# Mutating a minibinder against RutR

The target is RutR, a TetR-family transcriptional regulator of pyrimidine catabolism from Alphaproteobacteria.

Target sequence: MNIQTPTDKKNAKRREKEQIILRAAERVFAQAGFGGATMQLIADVAGLPKANVHYYFQTKEDLYRQVVSNIFGIWLEAASAFDDAVGPVEGIGAYIDAKMEISRSHPNGSKVWASEVMHGAPFTQDYLETTLVEWTQGRLAIIQRWVDAGLMDKVDPRHLLHMIWATTQHYADFRHQINTLNGGQPLGEAQWEEAKTTIKRIILQGIGVKV

Starting 94-residue minibinder: GQLEIFEEQKESFRQLRQRMLKNNSGSDAHIETAAQISLDELKQKQADNAKNEEDVKLNAKLIKEYKKWLKEAVKEFKKEAKKLAKKRKKKKGG

The binder's first helix and the following loop lie against target Q40, D44, V45 and G47. Its second helix crosses target L41, Q31, V28 and R27 and reaches P186. All structures and binding outcomes here come from computation rather than measurement.

Each mutant is made from the best design so far, initially the starting sequence.

## R to Y at position 19, N to Q at position 23

Does this mutant bind more tightly or more loosely than the starting design?

Prediction: Far more loosely. In the first helix, binder R19 hydrogen-bonds to the backbone of target D44 and rests against G47, while binder N23 bonds to target D44 and touches Q40. The mutant cannot be placed reliably, so disruption of these bonds is only a possible explanation.

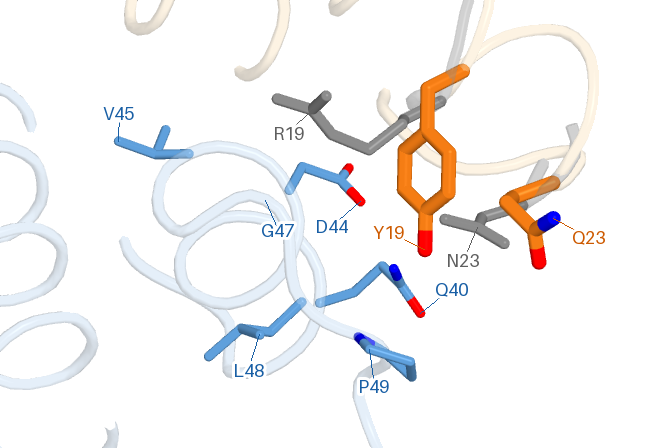
R to Y at position 19 and N to Q at position 23, with old side chains gray, new ones orange, and target residues including Q40, D44 and G47 blue. The close-ups each come from a single predicted structure, whose polar contacts are dashed; the description keeps to bonds found in a majority of the models.

## R to F at position 19, S to Q at position 25

Do these mutations compromise binding?

Prediction: Yes, they do. Binder F19 lies against target G47 and L48 but cannot make arginine's hydrogen bond. In the loop, binder Q25 keeps serine's bond to target D44 and adds one to the L48 backbone. The binder shifts, and its N23 stops bonding to target D44, so the losses may outweigh the gains.

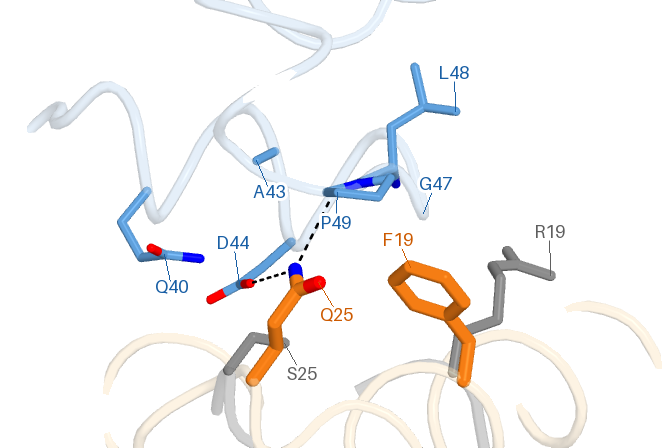
R to F at position 19 and S to Q at position 25 near target D44, G47 and L48, with the old binder overlaid on the new pose.

## T to K at position 33, E to K at position 41

Is complex formation favoured or disfavoured by this pair?

Prediction: Strongly disfavoured. In the second helix, binder T33 touches target Q31, and binder E41 forms a salt bridge with target R27. No dependable arrangement emerges for the mutant. Lysine would plausibly repel that arginine, but either mutation could be responsible.

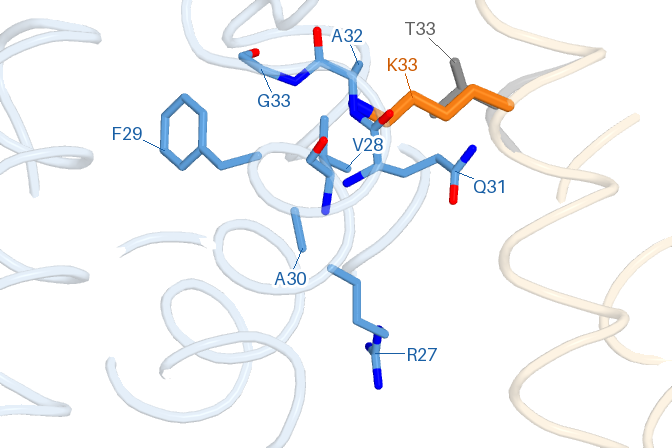
T to K at position 33 near target Q31 and A32, with the mutant overlaid on the earlier pose.

## M to F at position 20, N to H at position 23

Is binding tighter or looser with these mutations?

Prediction: Looser. Binder F20 keeps methionine's contact with target D44 and adds L41. Binder H23 hydrogen-bonds to target Q40 and D44, where asparagine bonds only to the latter. These added contacts do not explain the decline.

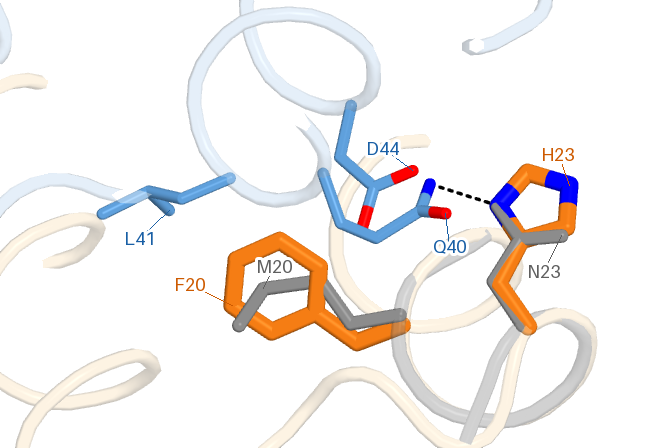
M to F at position 20 and N to H at position 23 beside target Q40, L41 and D44.

## L to F at position 16, E to Y at position 41

Does this pair weaken binding relative to the best design so far?

Prediction: Yes, severely. Originally, binder L16 sits against target D44 and V45, and binder E41 pairs with target R27. The mutant's placement is uncertain. Removing the negative charge may be costly, and the larger ring at binder position 16 may also fit poorly.

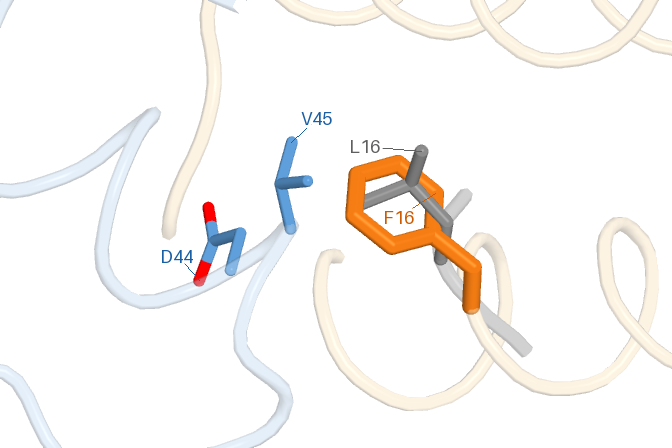
L to F at position 16 beside target D44 and V45.

## I to Q at position 37, N to S at position 59

Do these mutations favour or disfavour the complex?

Prediction: They strongly disfavour it. Binder I37 lies across target R27, V28 and Q31. Glutamine bonds to the target's R27 backbone but leaves V28, suggesting that this spot prefers a hydrophobic side chain. In the third helix, binder S59 loses asparagine's faint contact with target Q185. Contacts with target R175 and P186 are also lost, which complicates the explanation.

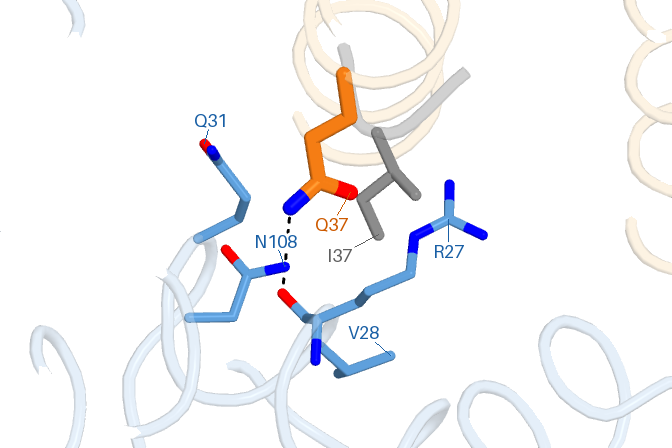
I to Q at position 37 among target R27, V28 and Q31.

## K to M at position 43, Q to E at position 44

Does this mutant hold the target more tightly or more loosely?

Prediction: More tightly, and both mutations are carried forward. Binder M43 meets target P186 as lysine does, and an uncharged chain may suit the nonpolar ring better. Binder E44 gives up glutamine's hydrogen bond to target R175 and only grazes P107. A more negative second helix might also suit the target's nearby arginines, but neither mutation is tested alone.

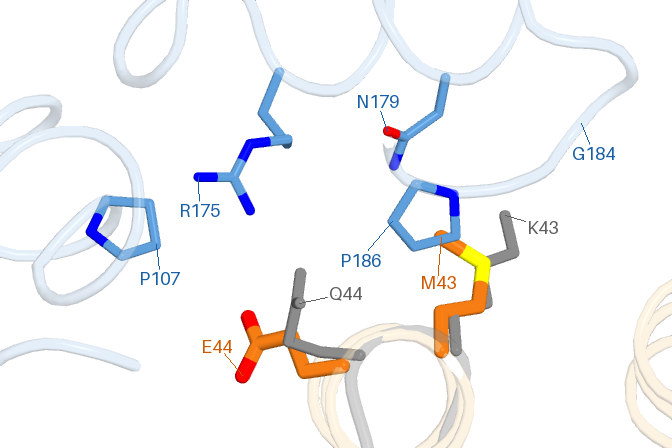
K to M at position 43 and Q to E at position 44 near target P107, R175 and P186.

## Q to R at position 36, A to L at position 60

Is binding compromised by these mutations?

Prediction: No, it roughly matches the best design so far, which is retained. Binder R36 touches target Q31 as glutamine does. Binder L60 rests against target Q185, which alanine scarcely reaches, yet the pair brings no evident benefit.

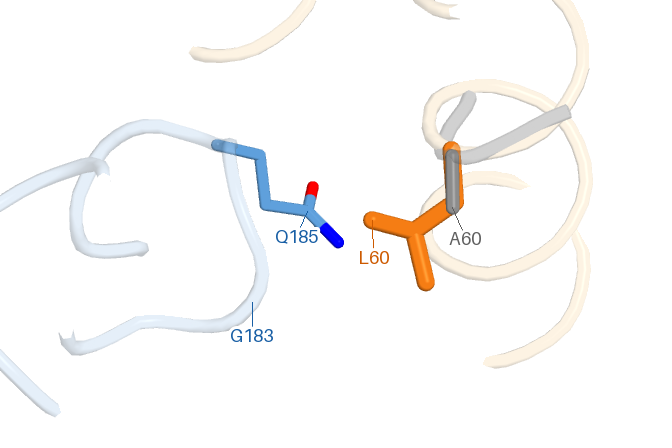
A to L at position 60 near target G183 and Q185.

## N to H at position 59, A to L at position 60

Is association favoured or disfavoured in this mutant?

Prediction: Disfavoured. Binder L60 again meets target Q185, while binder H59 trades a faint contact there for one with target P186. Elsewhere, the salt bridge from binder D48 to target R104 disappears, along with some first-helix packing. These indirect losses may contribute.

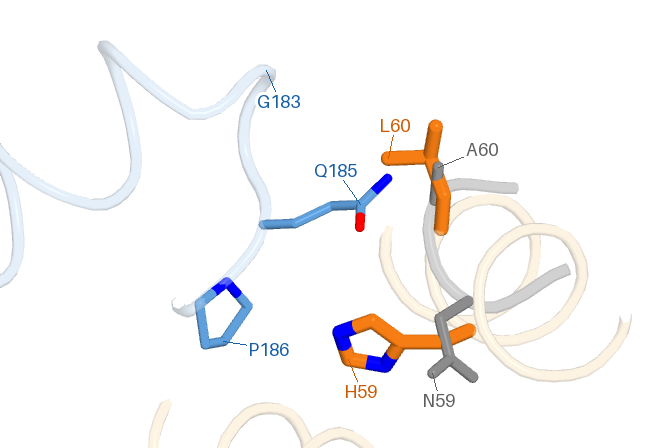
N to H at position 59 and A to L at position 60 near target Q185 and P186.

## S to N at position 25, Q to N at position 36

Do these mutations tighten or loosen binding?

Prediction: They tighten it, and both are kept. Binder N25 preserves serine's contact with target Q40 and its hydrogen bond to D44, and binder N36 still touches target Q31. Binder H30 newly reaches target T38. A subtly better fit is possible, but the contacts offer no clear cause.

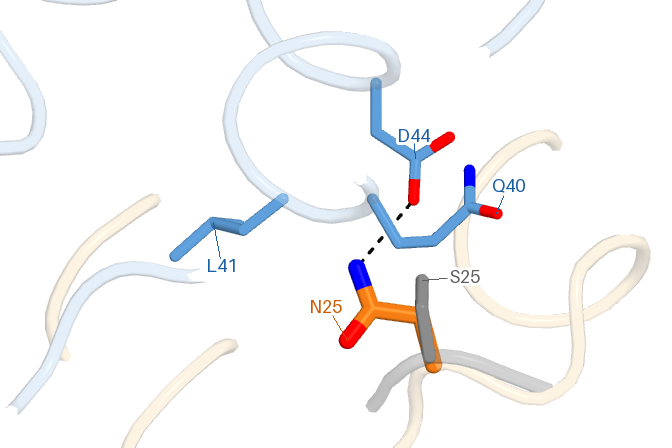
S to N at position 25 beside target Q40, L41 and D44.

## N to D at position 36, I to V at position 37

Does this pair impair binding?

Prediction: Yes, it does. Binder D36 adds a hydrogen bond to the existing contact with target Q31, but binder V37 keeps only target R27 and loses V28. As with glutamine at this position, the decline may reflect the loss of isoleucine's hydrophobic reach, though the new charge could also matter.

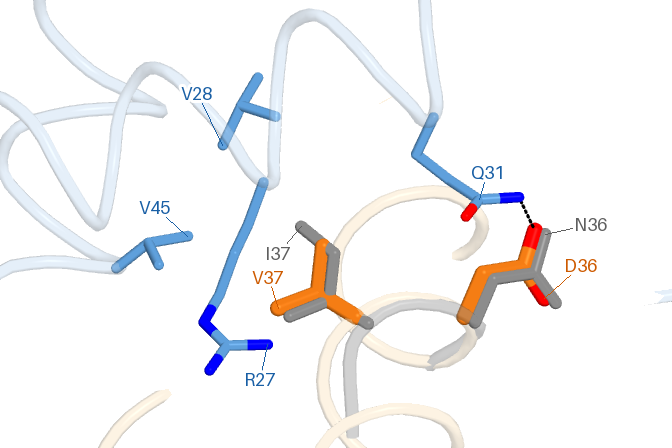
N to D at position 36 and I to V at position 37 near target R27, V28 and Q31.

## R to E at position 19, H to S at position 30

Is complex formation favoured or disfavoured by these mutations?

Prediction: Disfavoured. Binder E19 loses arginine's backbone hydrogen bond and merely brushes target D44, whose like charge may repel it. In the second helix, binder S30 keeps histidine's contact with target L41 but loses T38, probably because it is shorter.

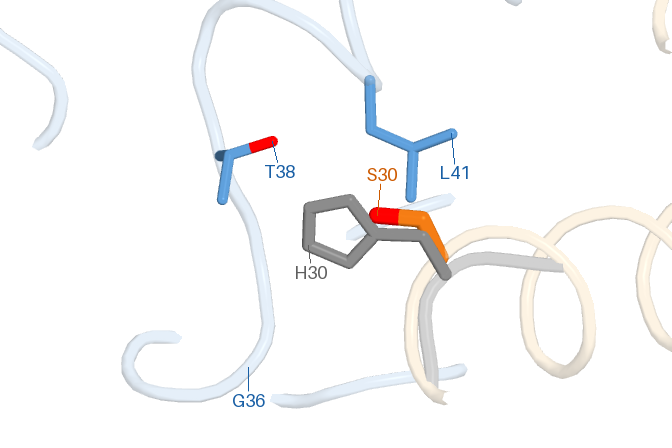
H to S at position 30 near target G36, T38 and L41.

## M to N at position 20, H to D at position 30

Is this mutant a tighter or looser binder than the best design so far?

Prediction: Much looser. Binder N20 replaces methionine's packing against target D44 with a hydrogen bond. Binder D30 loses target T38 and puts a charge against hydrophobic L41. The cost of stripping water from these polar groups could outweigh the new bond.

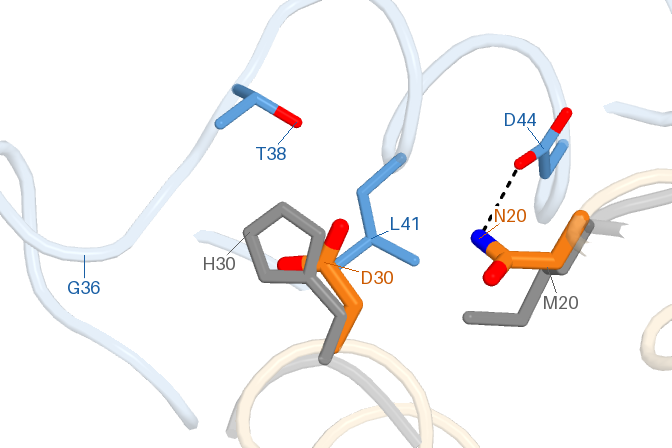
M to N at position 20 and H to D at position 30 near target T38, L41 and D44.

## R to I at position 19, A to Q at position 47

Does binding suffer with these mutations?

Prediction: Yes, it does. Binder I19 touches target D44 but cannot hydrogen-bond to its backbone. Binder Q47 keeps alanine's contact with target P186 and adds a bond to W192. Every mutant lacking binder R19 fares worse, which suggests that the arginine matters, although each carries a second mutation.

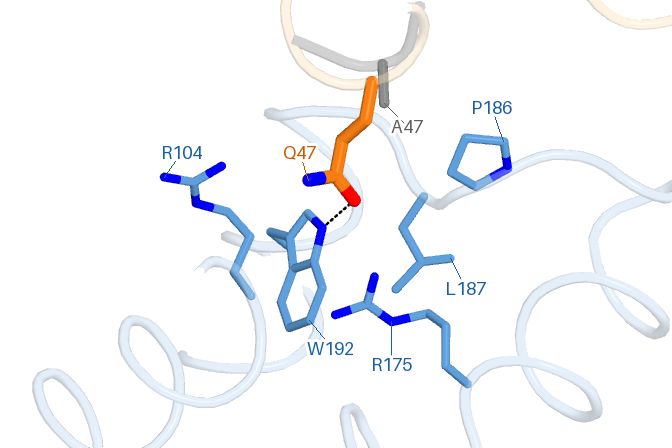
A to Q at position 47 near target P186 and W192.

## T to V at position 33, Q to L at position 46

Does this pair favour or disfavour association?

Prediction: It favours it, and both mutations are carried forward. Binder V33 keeps threonine's contacts with target Q31 and L41 and adds A32. Exchanging a hydroxyl for a methyl plausibly suits this partly nonpolar patch. Binder H30 gains a hydrogen bond to the target's G36 backbone, and binder N36 gains one to target Q31. Binder position 46 has no lasting target contact before or after, but an indirect contribution remains possible.

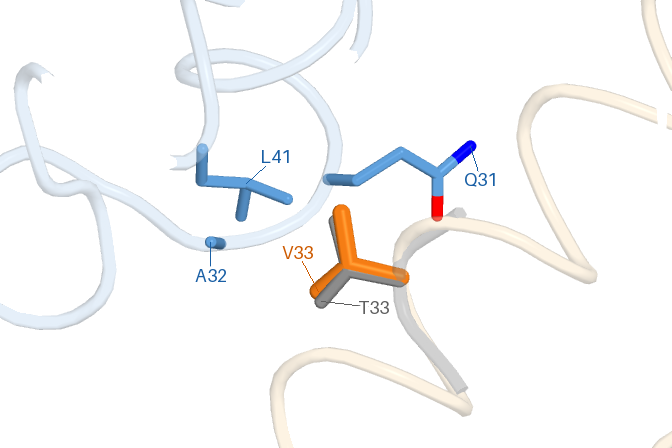
T to V at position 33 among target Q31, A32 and L41.

## V to A at position 56, N to H at position 59

Does this mutant bind more tightly or more loosely?

Prediction: Neither; it binds about as well and is not kept. Binder A56 loses the backbone hydrogen bond that valine makes to target Q185. Binder H59 sits more fully against that glutamine than asparagine does, and the backbone of binder A60 bonds to it, so the changes may cancel.

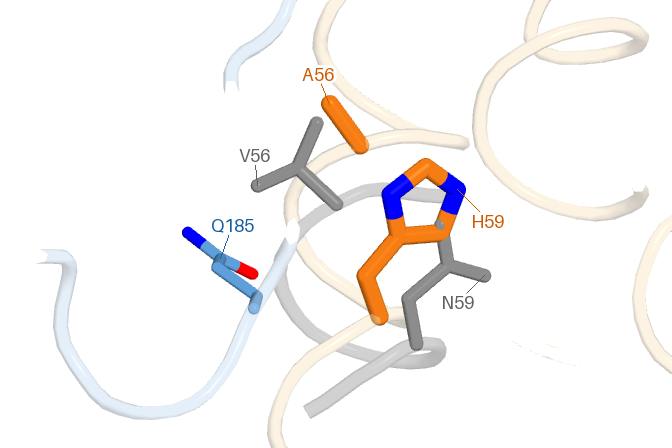
V to A at position 56 and N to H at position 59 beside target Q185.

## What RutR wants from a binder

The best design overall: GQLEIFEEQKESFRQLRQRMLKNNNGSDAHIEVAANISLDELMEKLADNAKNEEDVKLNAKLIKEYKKWLKEAVKEFKKEAKKLAKKRKKKKGG

It carries S to N at position 25, T to V at position 33, Q to N at position 36, K to M at position 43, Q to E at position 44 and Q to L at position 46. Its predicted binding is far better than the starting design's, and its interface is modelled with confidence.

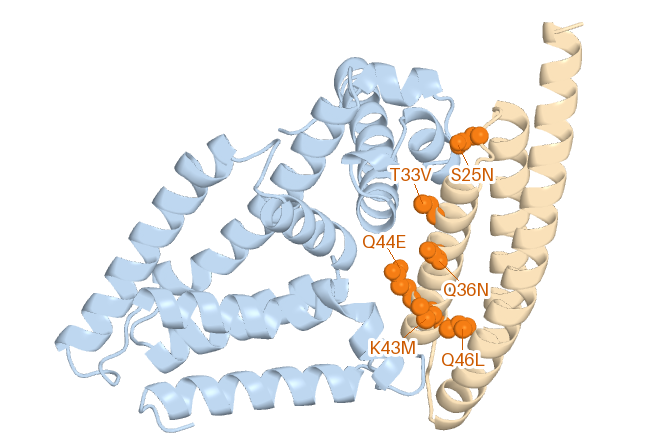
The final complex, with the target pale blue, the binder pale orange and side chains that differ from the start as orange spheres.

Because the mutations come in pairs, preferences at single positions are inferences. Around target D44, the predictions favour hydrogen-bond donors, namely binder R19, N23 and N25, supported by packing from binder L16 and M20. Across the target's V28, A32, L41 and V45, they favour hydrophobic binder V33 and I37, flanked by hydrogen bonds from binder H30, N36 and D40.

Opposite target R27 they favour acidic side chains: binder E41 and E44 both form salt bridges to it in the final model. Target P186 is met by nonpolar binder M43 and A47, while extra third-helix packing against target Q185 shows no benefit.

On the binder, the predictions argue against replacing R19 or E41, putting aromatic rings at the first helix's contact positions, exchanging H30 for a small or acidic residue, and making I37 shorter or polar. An added hydrogen bond alone is no assurance of better predicted binding.